# Fitting an antibody to a glutaredoxin surface

How does an antibody grip a surface where exposed carboxylates sit beside valines, a tryptophan and a cysteine-proline-histidine motif? Covering nonpolar groups is usually favorable, but taking water away from a charge is costly unless a polar partner replaces it.

The target is a glutaredoxin family protein from Lentisphaerota: MLHVYGMKECPHCRNAIKWLDDHKVPYVYLEVADQPEPIVKKLIEVNGGTDWVVPTFEFIGKWIPGEVFDPVKFEERLILIGAYTNRR

The starting binder is an antibody Fv with a heavy chain (HC) and a light chain (LC): VH: DVKLVESGGGLVKPGGSLKLSCAASGFKVYRFRFSWVRQTPEKRLEWVAIIRYDEDDRYYSDSVKGRFTISRDNAKNTLYLQMSSLKSEDTAMYYCTRNFNFGRPSNSFYYWGQGTSVTVSS VL: DIQMTQSPASLSASVGETVTITCRASGNIKNGPAWYQQKQGKSPQLLVYNAYFLADGVPSRFSGSGSGTQYSLKINSLQPEDFGSYYCQHADIYSATFGGGTKLEIK

Predicted starting complex, target first:
């Protein structure tokens, strides 16, 4: 199941969640402030080693680092990590 | 709700010391970067110091380097600014702020406390 | 360090007018500036981050623009609650620099 690491204040997080809901992609939302230290360190590592960025996504050990929400790029990246299939 | 409350300001003579506190609620301070930002009587905003989510990563403006120390107590969920060798130009309203990283790395300040006033005067 | 030169220092305008505040950086800014509003007697509040994005709860009459070294905050259809001071801010991961501020007074 896709893990969404986010913050409730983050518009890019809310936009990604709306996209996932609209496309019926199952996910677990995880507030970064509530995560254990090893997860926060992993989020920092995935985002270049300096700081964590939201939203950050994980699916079966594959990561999408944080960036500004773009629905076209988001879809492409979800397909690449195997979290979404655009075949109906 | 996220809240930051500063305290510990006051009147102090040049050369003196003062320790400011910033009590945080609604989140755990360990996960975030924090800054102290001050506003002078002339209404200029000046960044003072930042502490990253790990306690070893601290940075200071040149105007306070060697005189001020930023710190964090995760158990008390509180940030501190220890000020020493105070000068008249340190007179300001001191704000505690939390950084954010929406979509990109940033050192911008989403949450601000209400401030605590420091006056350095003979 | 990047210096932020903000203009004008003060500005008077009427309710309903459109105003623009500018900020010039001494060097290129990769992630764009933030903009803050400070009402009298209150702490600063974030309006815009990364040059263009509105913080939560900020009315759409506010907008940021610019690139490179020149950036602007625009307020369309000025409302009485918009008067106060405005600051731009550049940041990298280790430091921050503020513009000198703009005091916006309503006629």

Nothing here is measured: every structure and outcome is a computed prediction. Numbering runs sequentially along each chain, and residues without an HC or LC label belong to the target. Each step mutates the baseline, the best design so far, and its mutations carry forward only if they improve on it.

## HC CDR3 and its neighbors

Q: Step 1. Is the HC S106P, LC I93Y variant worth synthesizing for tighter binding?

A: Yes, likely: it is predicted to bind better and becomes the baseline. LC I93 only grazes T50, whereas the larger tyrosine rests against it. HC position 106 has no stable contact before or after, though proline may stiffen the loop. H12 gains contacts with HC F102 and LC Y49, while HC CDR3 gives up some packing and a backbone hydrogen bond to V54. Either mutation could supply the benefit.

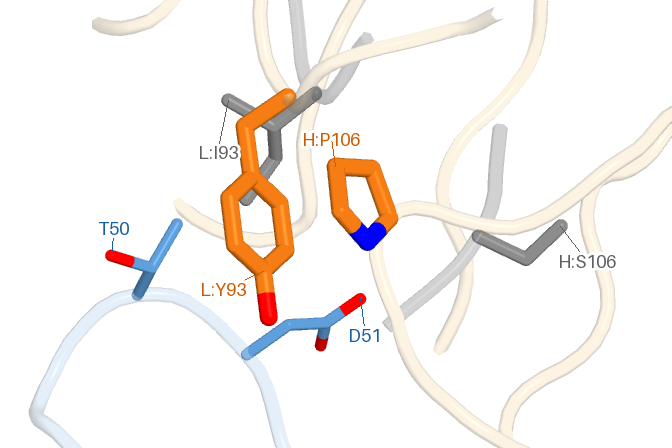
LC I93Y and HC S106P with T50 and D51, showing old side chains in gray, new ones in orange and target residues in blue. Throughout, dashed lines are the polar contacts of just the one model drawn; only those that persist from model to model count as bonds in the text.

Q: Step 2. True or false: relative to the baseline, HC F102Y with HC G103D would favor binding.

A: False; predicted binding is far worse. The tyrosine keeps the phenylalanine's contacts from E9 through H12 but loses V54. The aspartate puts a charge where glycine fits close to valines and E67, plausibly a poor setting for a carboxylate.

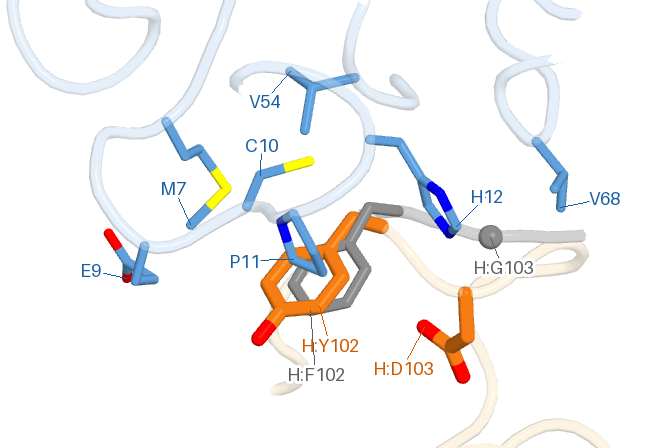
HC F102Y and HC G103D with E9 through H12, V54 and V68.

Q: Step 3. Tag the HC Y53F, HC F102N, LC Y93F variant: better, worse or tie.

A: Worse, by a large predicted margin. HC F102 covers E9 through H12 and V54, while the small, polar asparagine reaches only C10. That lost cover is a likely cause, although HC Y53F also removes a hydrogen bond to E37. LC F93 still lies against T50.

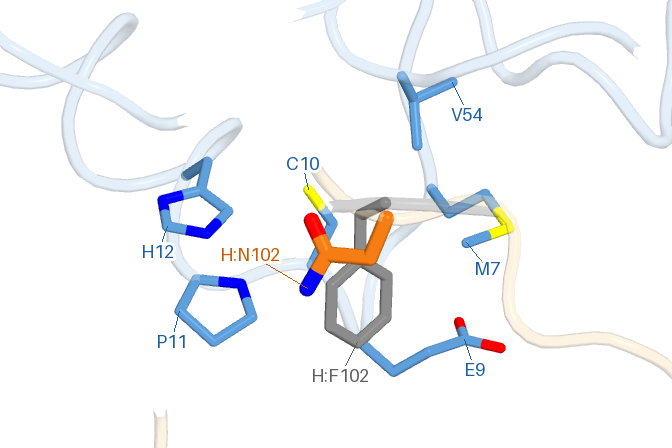
HC F102N with M7, E9 through H12 and V54.

## The rim and the patch around E67

Q: Step 4. For tighter binding, is HC V29F with LC Y52K worth making?

A: Yes, probably: modelled binding improves, and both mutations join the baseline. Neither position holds a steady contact before or after. HC K28, however, now lies against A33 and forms a salt bridge with D34, so the gain may be indirect, perhaps through a shift in HC CDR1.

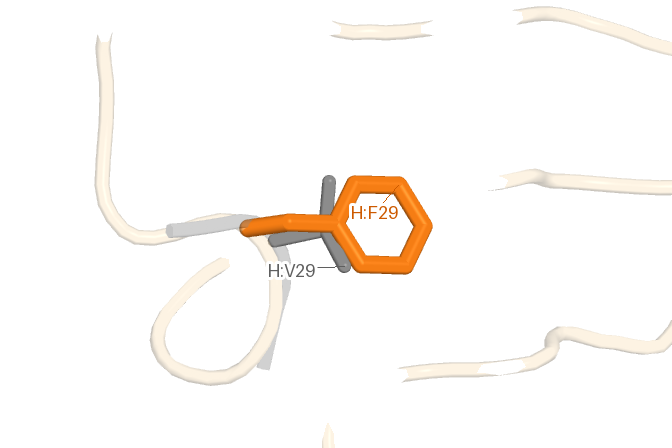
HC V29F, with no target residue near enough to draw.

Q: Step 5. True or false: HC R33H with HC G103R would favor binding.

A: False; the pair is predicted to disfavor it strongly. Histidine reduces the salt bridge with D51 to a hydrogen bond. The arginine replacing glycine finds no partner, and neighboring HC R104 loses its salt bridge to E67, suggesting that bulk disturbs this turn.

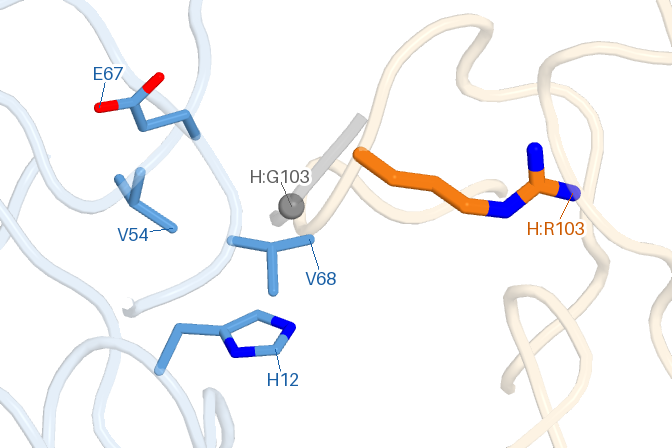
HC G103R with H12, V54, E67 and V68.

Q: Step 6. Better, worse or tie: HC D57E, HC F100S and HC R104P?

A: Worse, in the prediction. HC R104 pairs with E67 and leans on V68; proline touches G66 and E67 but offers no charge. The other two positions have no lasting contact in either form. Hydrogen bonds from LC Y49 to H12 and from HC R31 to the A33 backbone also disappear.

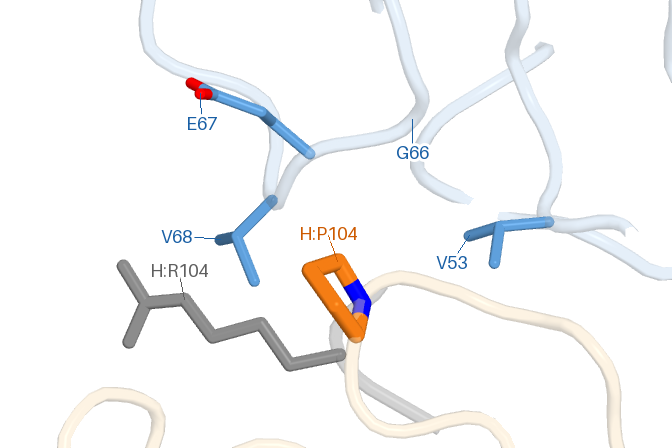
HC R104P with V53, G66, E67 and V68.

Q: Step 7. Is HC R104P with LC A91S worth synthesizing for tighter binding?

A: No, it is expected to bind worse. Proline again trades the E67 salt bridge for contact with G66 and E67, while LC position 91 stays off the target. HC R52 gains hydrogen bonds to the G49 and T50 backbones, but the same bonds to H12 and A33 are lost.

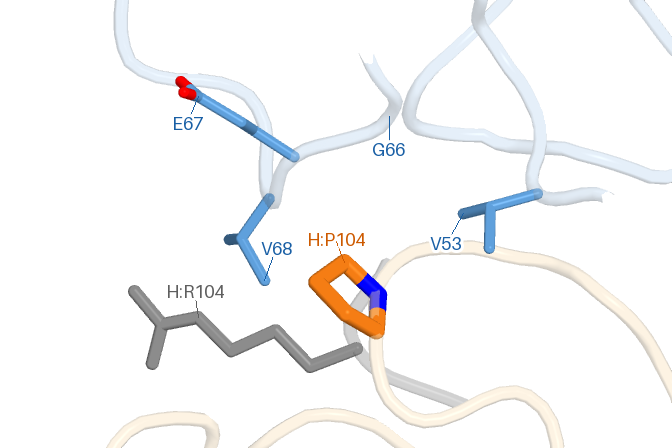
HC R104P beside V53 and G66 through V68.

Q: Step 8. True or false: HC D57E with HC R104P would favor binding.

A: False; computed binding weakens. HC position 57 remains out of contact, and the losses at E67, H12 and A33 recur. Proline is the common suspect in these surroundings, though none of these steps tests it alone.

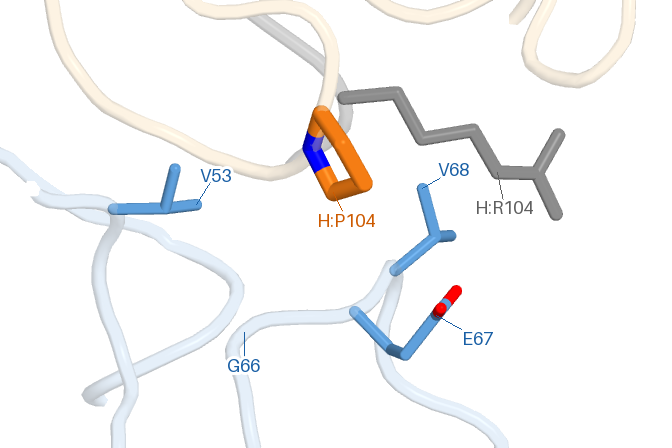
HC R104P near target residues V53, G66, E67 and V68.

## The patches around A33 and C10

Q: Step 9. Tag HC R31Y with LC Y49Q: better, worse or tie.

A: Far worse, as modelled. Tyrosine preserves the arginine's packing against A33 and V40 but cannot replace its salt bridge to E37. LC Q49 merely brushes P11 and H12, without the former hydrogen bond. Salt bridges to D34 and E67 vanish too, so the damage appears widespread.

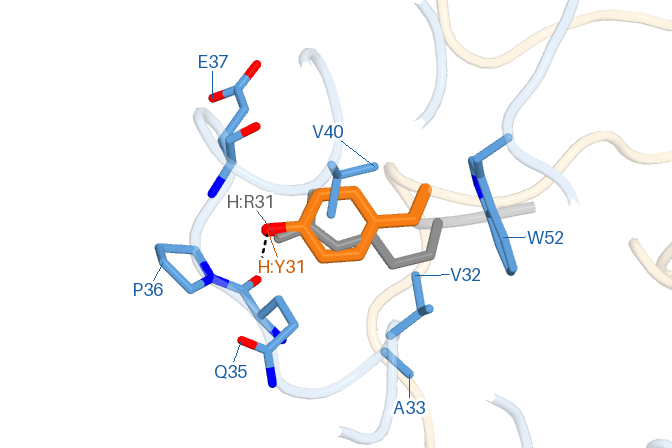
HC R31Y with A33, Q35, E37, V40 and W52.

Q: Step 10. If tighter binding is the goal, is HC F102M with LC D56W worth making?

A: No, it is predicted to bind far worse. Methionine retains C10 and P11 but loses V54, and tryptophan replaces the salt bridge to R14 with simple packing. Both the flat ring and the charge pair may matter; this step cannot separate them.

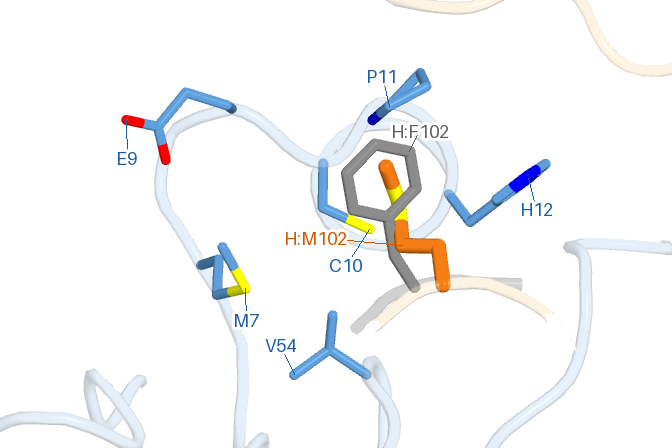
HC F102M with C10, P11, H12 and V54.

## The D51–W52 loop and its flanks

Q: Step 11. True or false: HC Y53N, HC R104K and HC P105W together would favor binding.

A: False; they are expected to disfavor it. Asparagine exchanges the tyrosine's contact with I44 for a hydrogen bond to D51. Lysine, though positive, does not keep the E67 salt bridge, and tryptophan meets V68 where proline meets V53. The new contacts apparently fail to compensate.

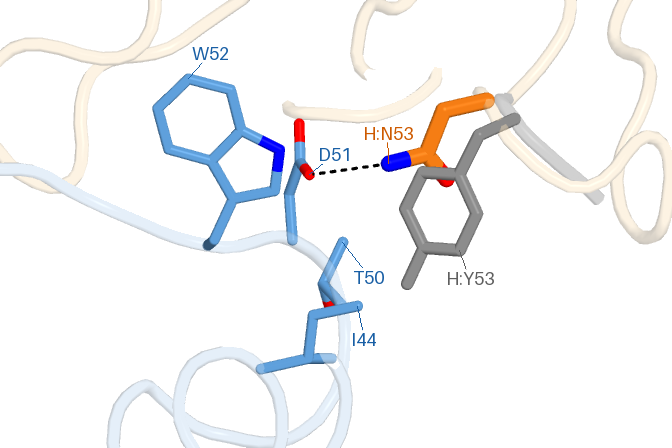
HC Y53N with I44, T50, D51 and W52.

Q: Step 12. Better, worse or tie: HC F32Y with HC R104P?

A: Worse, with a large predicted drop. Proline brings the familiar loss of the E67 salt bridge, and the H12 and A33 hydrogen bonds go again. Tyrosine keeps M7 and W52 and adds A33, so the contacts do not explain the steeper fall. Burying its hydroxyl may be costly.

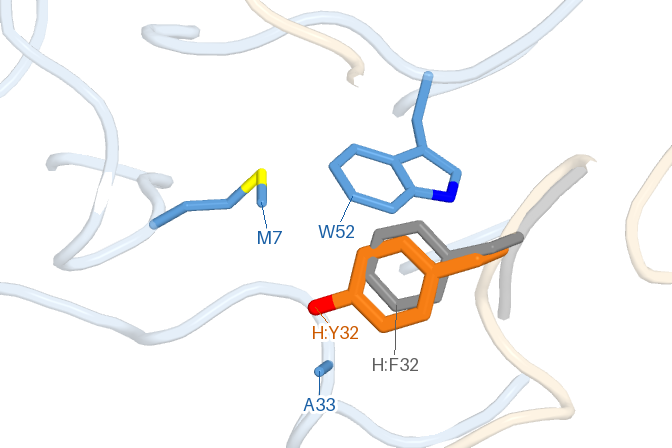
HC F32Y with M7, A33 and W52.

Q: Step 13. Is HC R98Q with LC Y93R worth synthesizing for tighter binding?

A: No, its computed binding is worse. Neutral glutamine loses the arginine's salt bridge to E9. LC R93 still touches T50, as the tyrosine does. The missing charge pair is a plausible cause, but the missing ring may contribute.

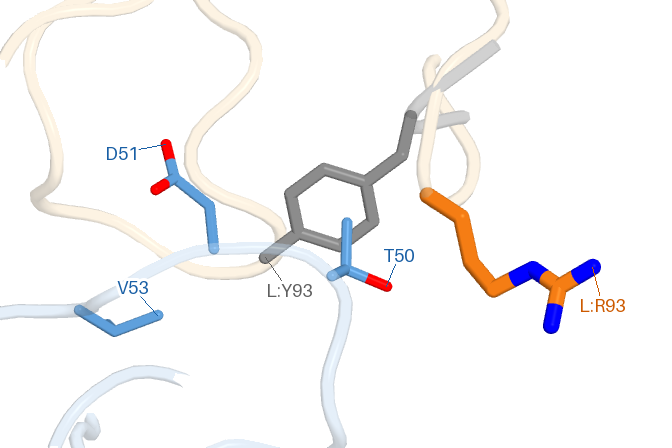
LC Y93R with T50, D51 and V53.

Q: Step 14. True or false: HC Y53S, HC G103D and HC R104L would favor binding.

A: False; predicted binding declines. Serine no longer reaches I44, and aspartate loses the glycine's light contacts. Leucine spreads across V53 and G66 through V68 but forms no salt bridge. LC Y49 also loses its hydrogen bond to H12.

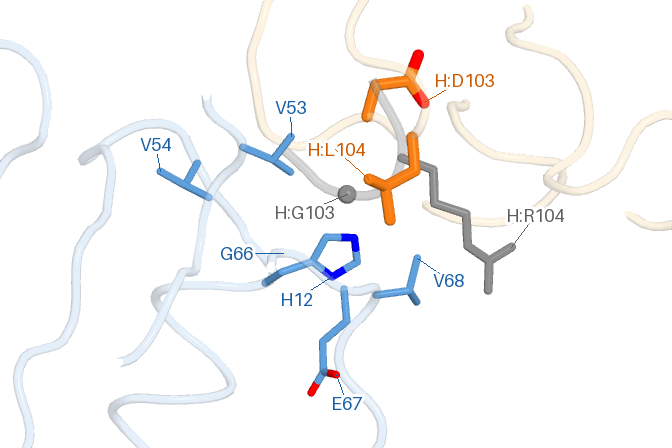
HC R104L and HC G103D with H12, V53, V54 and G66 through V68.

Q: Step 15. Tag HC K28M, HC F32K and LC Y93N together: better, worse or tie.

A: Much worse, by prediction. Methionine keeps A33 but forfeits the D34 salt bridge. HC K32 scarcely reaches M7 and W52, nonpolar neighbors that probably suit the original ring better than a charge. LC N93 holds on to T50, while LC D56 loses its pairing with R14.

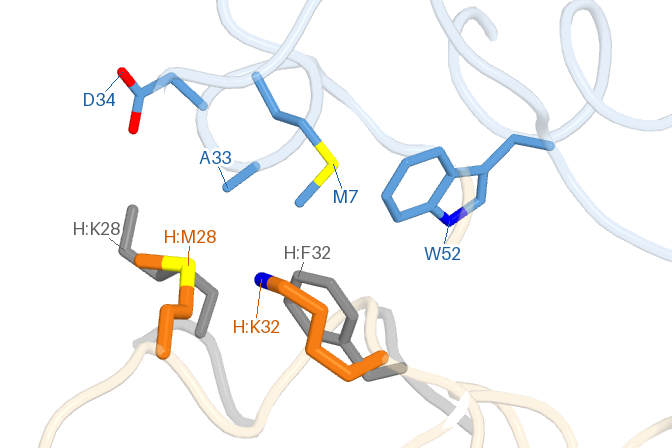
HC F32K and HC K28M with M7, A33, D34 and W52.

Q: Step 16. For tighter binding, is the HC R52E, HC N101Y, HC G103E variant worth making?

A: No, it is modelled to bind worse. Where HC R52 skims T50, glutamate brings a like charge near D51. Tyrosine keeps the backbone link to V54 but loses the asparagine's hydrogen bonds to D51 and W52. HC E103 only grazes V53, and the E67 salt bridge breaks. Added acids probably suit this acidic area poorly.

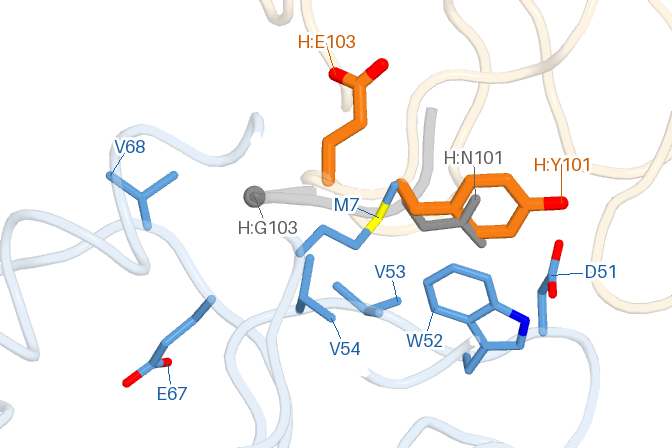
HC N101Y and HC G103E with D51 through V54, E67 and V68.

Q: Step 17. True or false: HC R52G, HC R104P and HC P105N would favor binding.

A: True, according to the prediction, and all three enter the baseline. Glycine drops a faint contact with T50, asparagine leaves V53, and HC P104 touches E67 without the old salt bridge. HC R33 also loses its salt bridge to D51, but HC Y53 now rests on D51 and hydrogen bonds to D51 and W52, perhaps using room left by HC R52. Unlike the earlier HC R104P variants, this one keeps the H12 and A33 hydrogen bonds. The proline's effect seems to depend on its companions.

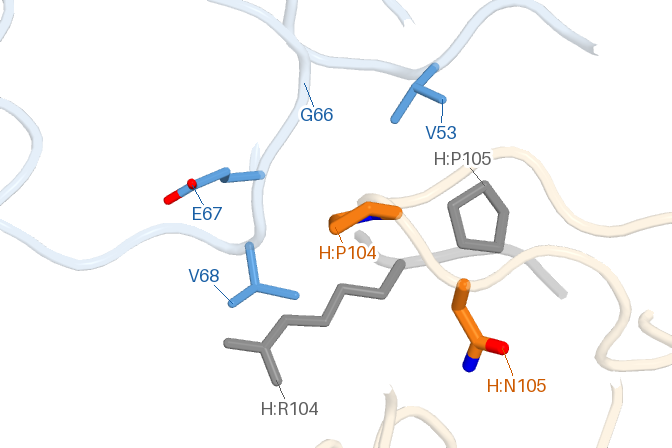
HC R104P and HC P105N with V53, G66, E67 and V68.

Q: Step 18. Better, worse or tie: HC R33E with HC F102P?

A: Far worse, as predicted. In the baseline, HC R33 lies against D51 and HC F102 covers M7 and E9 through P11. The variant cannot be placed reliably on the target, so its contacts are unknown. Repulsion from D51 and loss of the ring are both reasonable guesses.

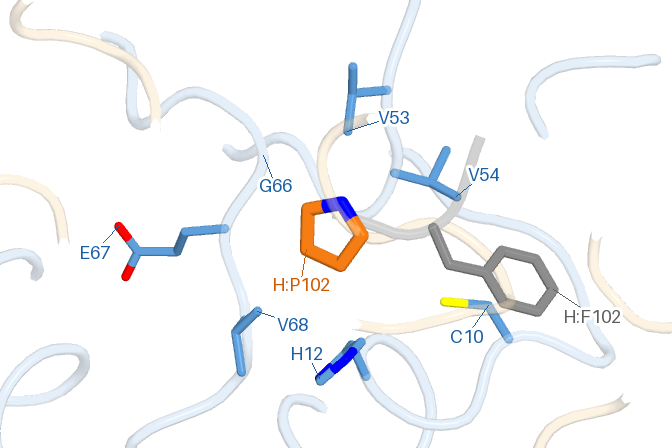
HC F102P with C10, H12, V53, V54 and G66 through V68.

## The whole interface

The best design comes from step 17 and carries HC V29F, HC R52G, HC R104P, HC P105N, HC S106P, LC Y52K and LC I93Y. It is predicted to bind far better than the start, with a confidently modelled interface.

Its sequence is: VH: DVKLVESGGGLVKPGGSLKLSCAASGFKFYRFRFSWVRQTPEKRLEWVAIIGYDEDDRYYSDSVKGRFTISRDNAKNTLYLQMSSLKSEDTAMYYCTRNFNFGPNPNSFYYWGQGTSVTVSS VL: DIQMTQSPASLSASVGETVTITCRASGNIKNGPAWYQQKQGKSPQLLVYNAKFLADGVPSRFSGSGSGTQYSLKINSLQPEDFGSYYCQHADYYSATFGGGTKLEIK

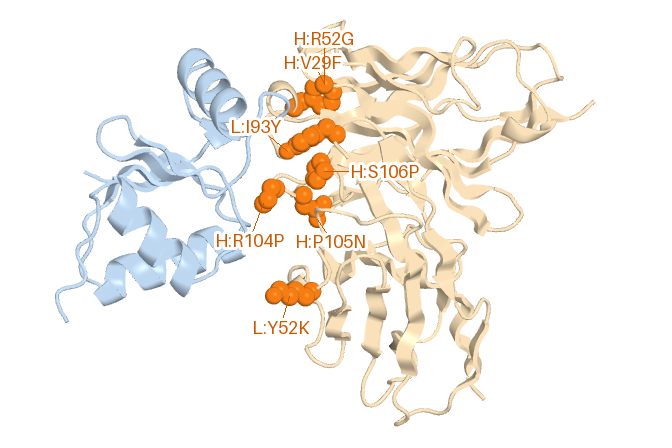
The final complex, with the target in pale blue, the binder in pale orange and side chains that differ from the start as orange spheres.

Every step combines mutations, so preferences at single positions are inferences. At the center, the predictions favor phenylalanines: HC F102 over M7 and E9 through P11, and HC F32 against M7 and W52. They also favor a compact polar side chain at HC N101, bonding to D51 and W52, and no side chain at HC G103. Both of those residues pair with the V54 backbone.

Around that center, the favored designs match charges: HC K28 with D34, HC R31 with E37, and LC D56 with R14. Arginine also looks worth keeping at HC positions 33 and 98. Tyrosines suit the partly polar edges, with HC Y53 at I44, D51 and W52, LC Y49 at H12, and LC Y93 and LC Y94 at T50.

The predictions discourage charged side chains at HC position 103, added acids near D51, and replacements for either central phenylalanine, even tyrosine. They favor proline at HC position 104 only in the combination with HC G52 and HC N105, where the hydrogen bonds to H12 and A33 survive.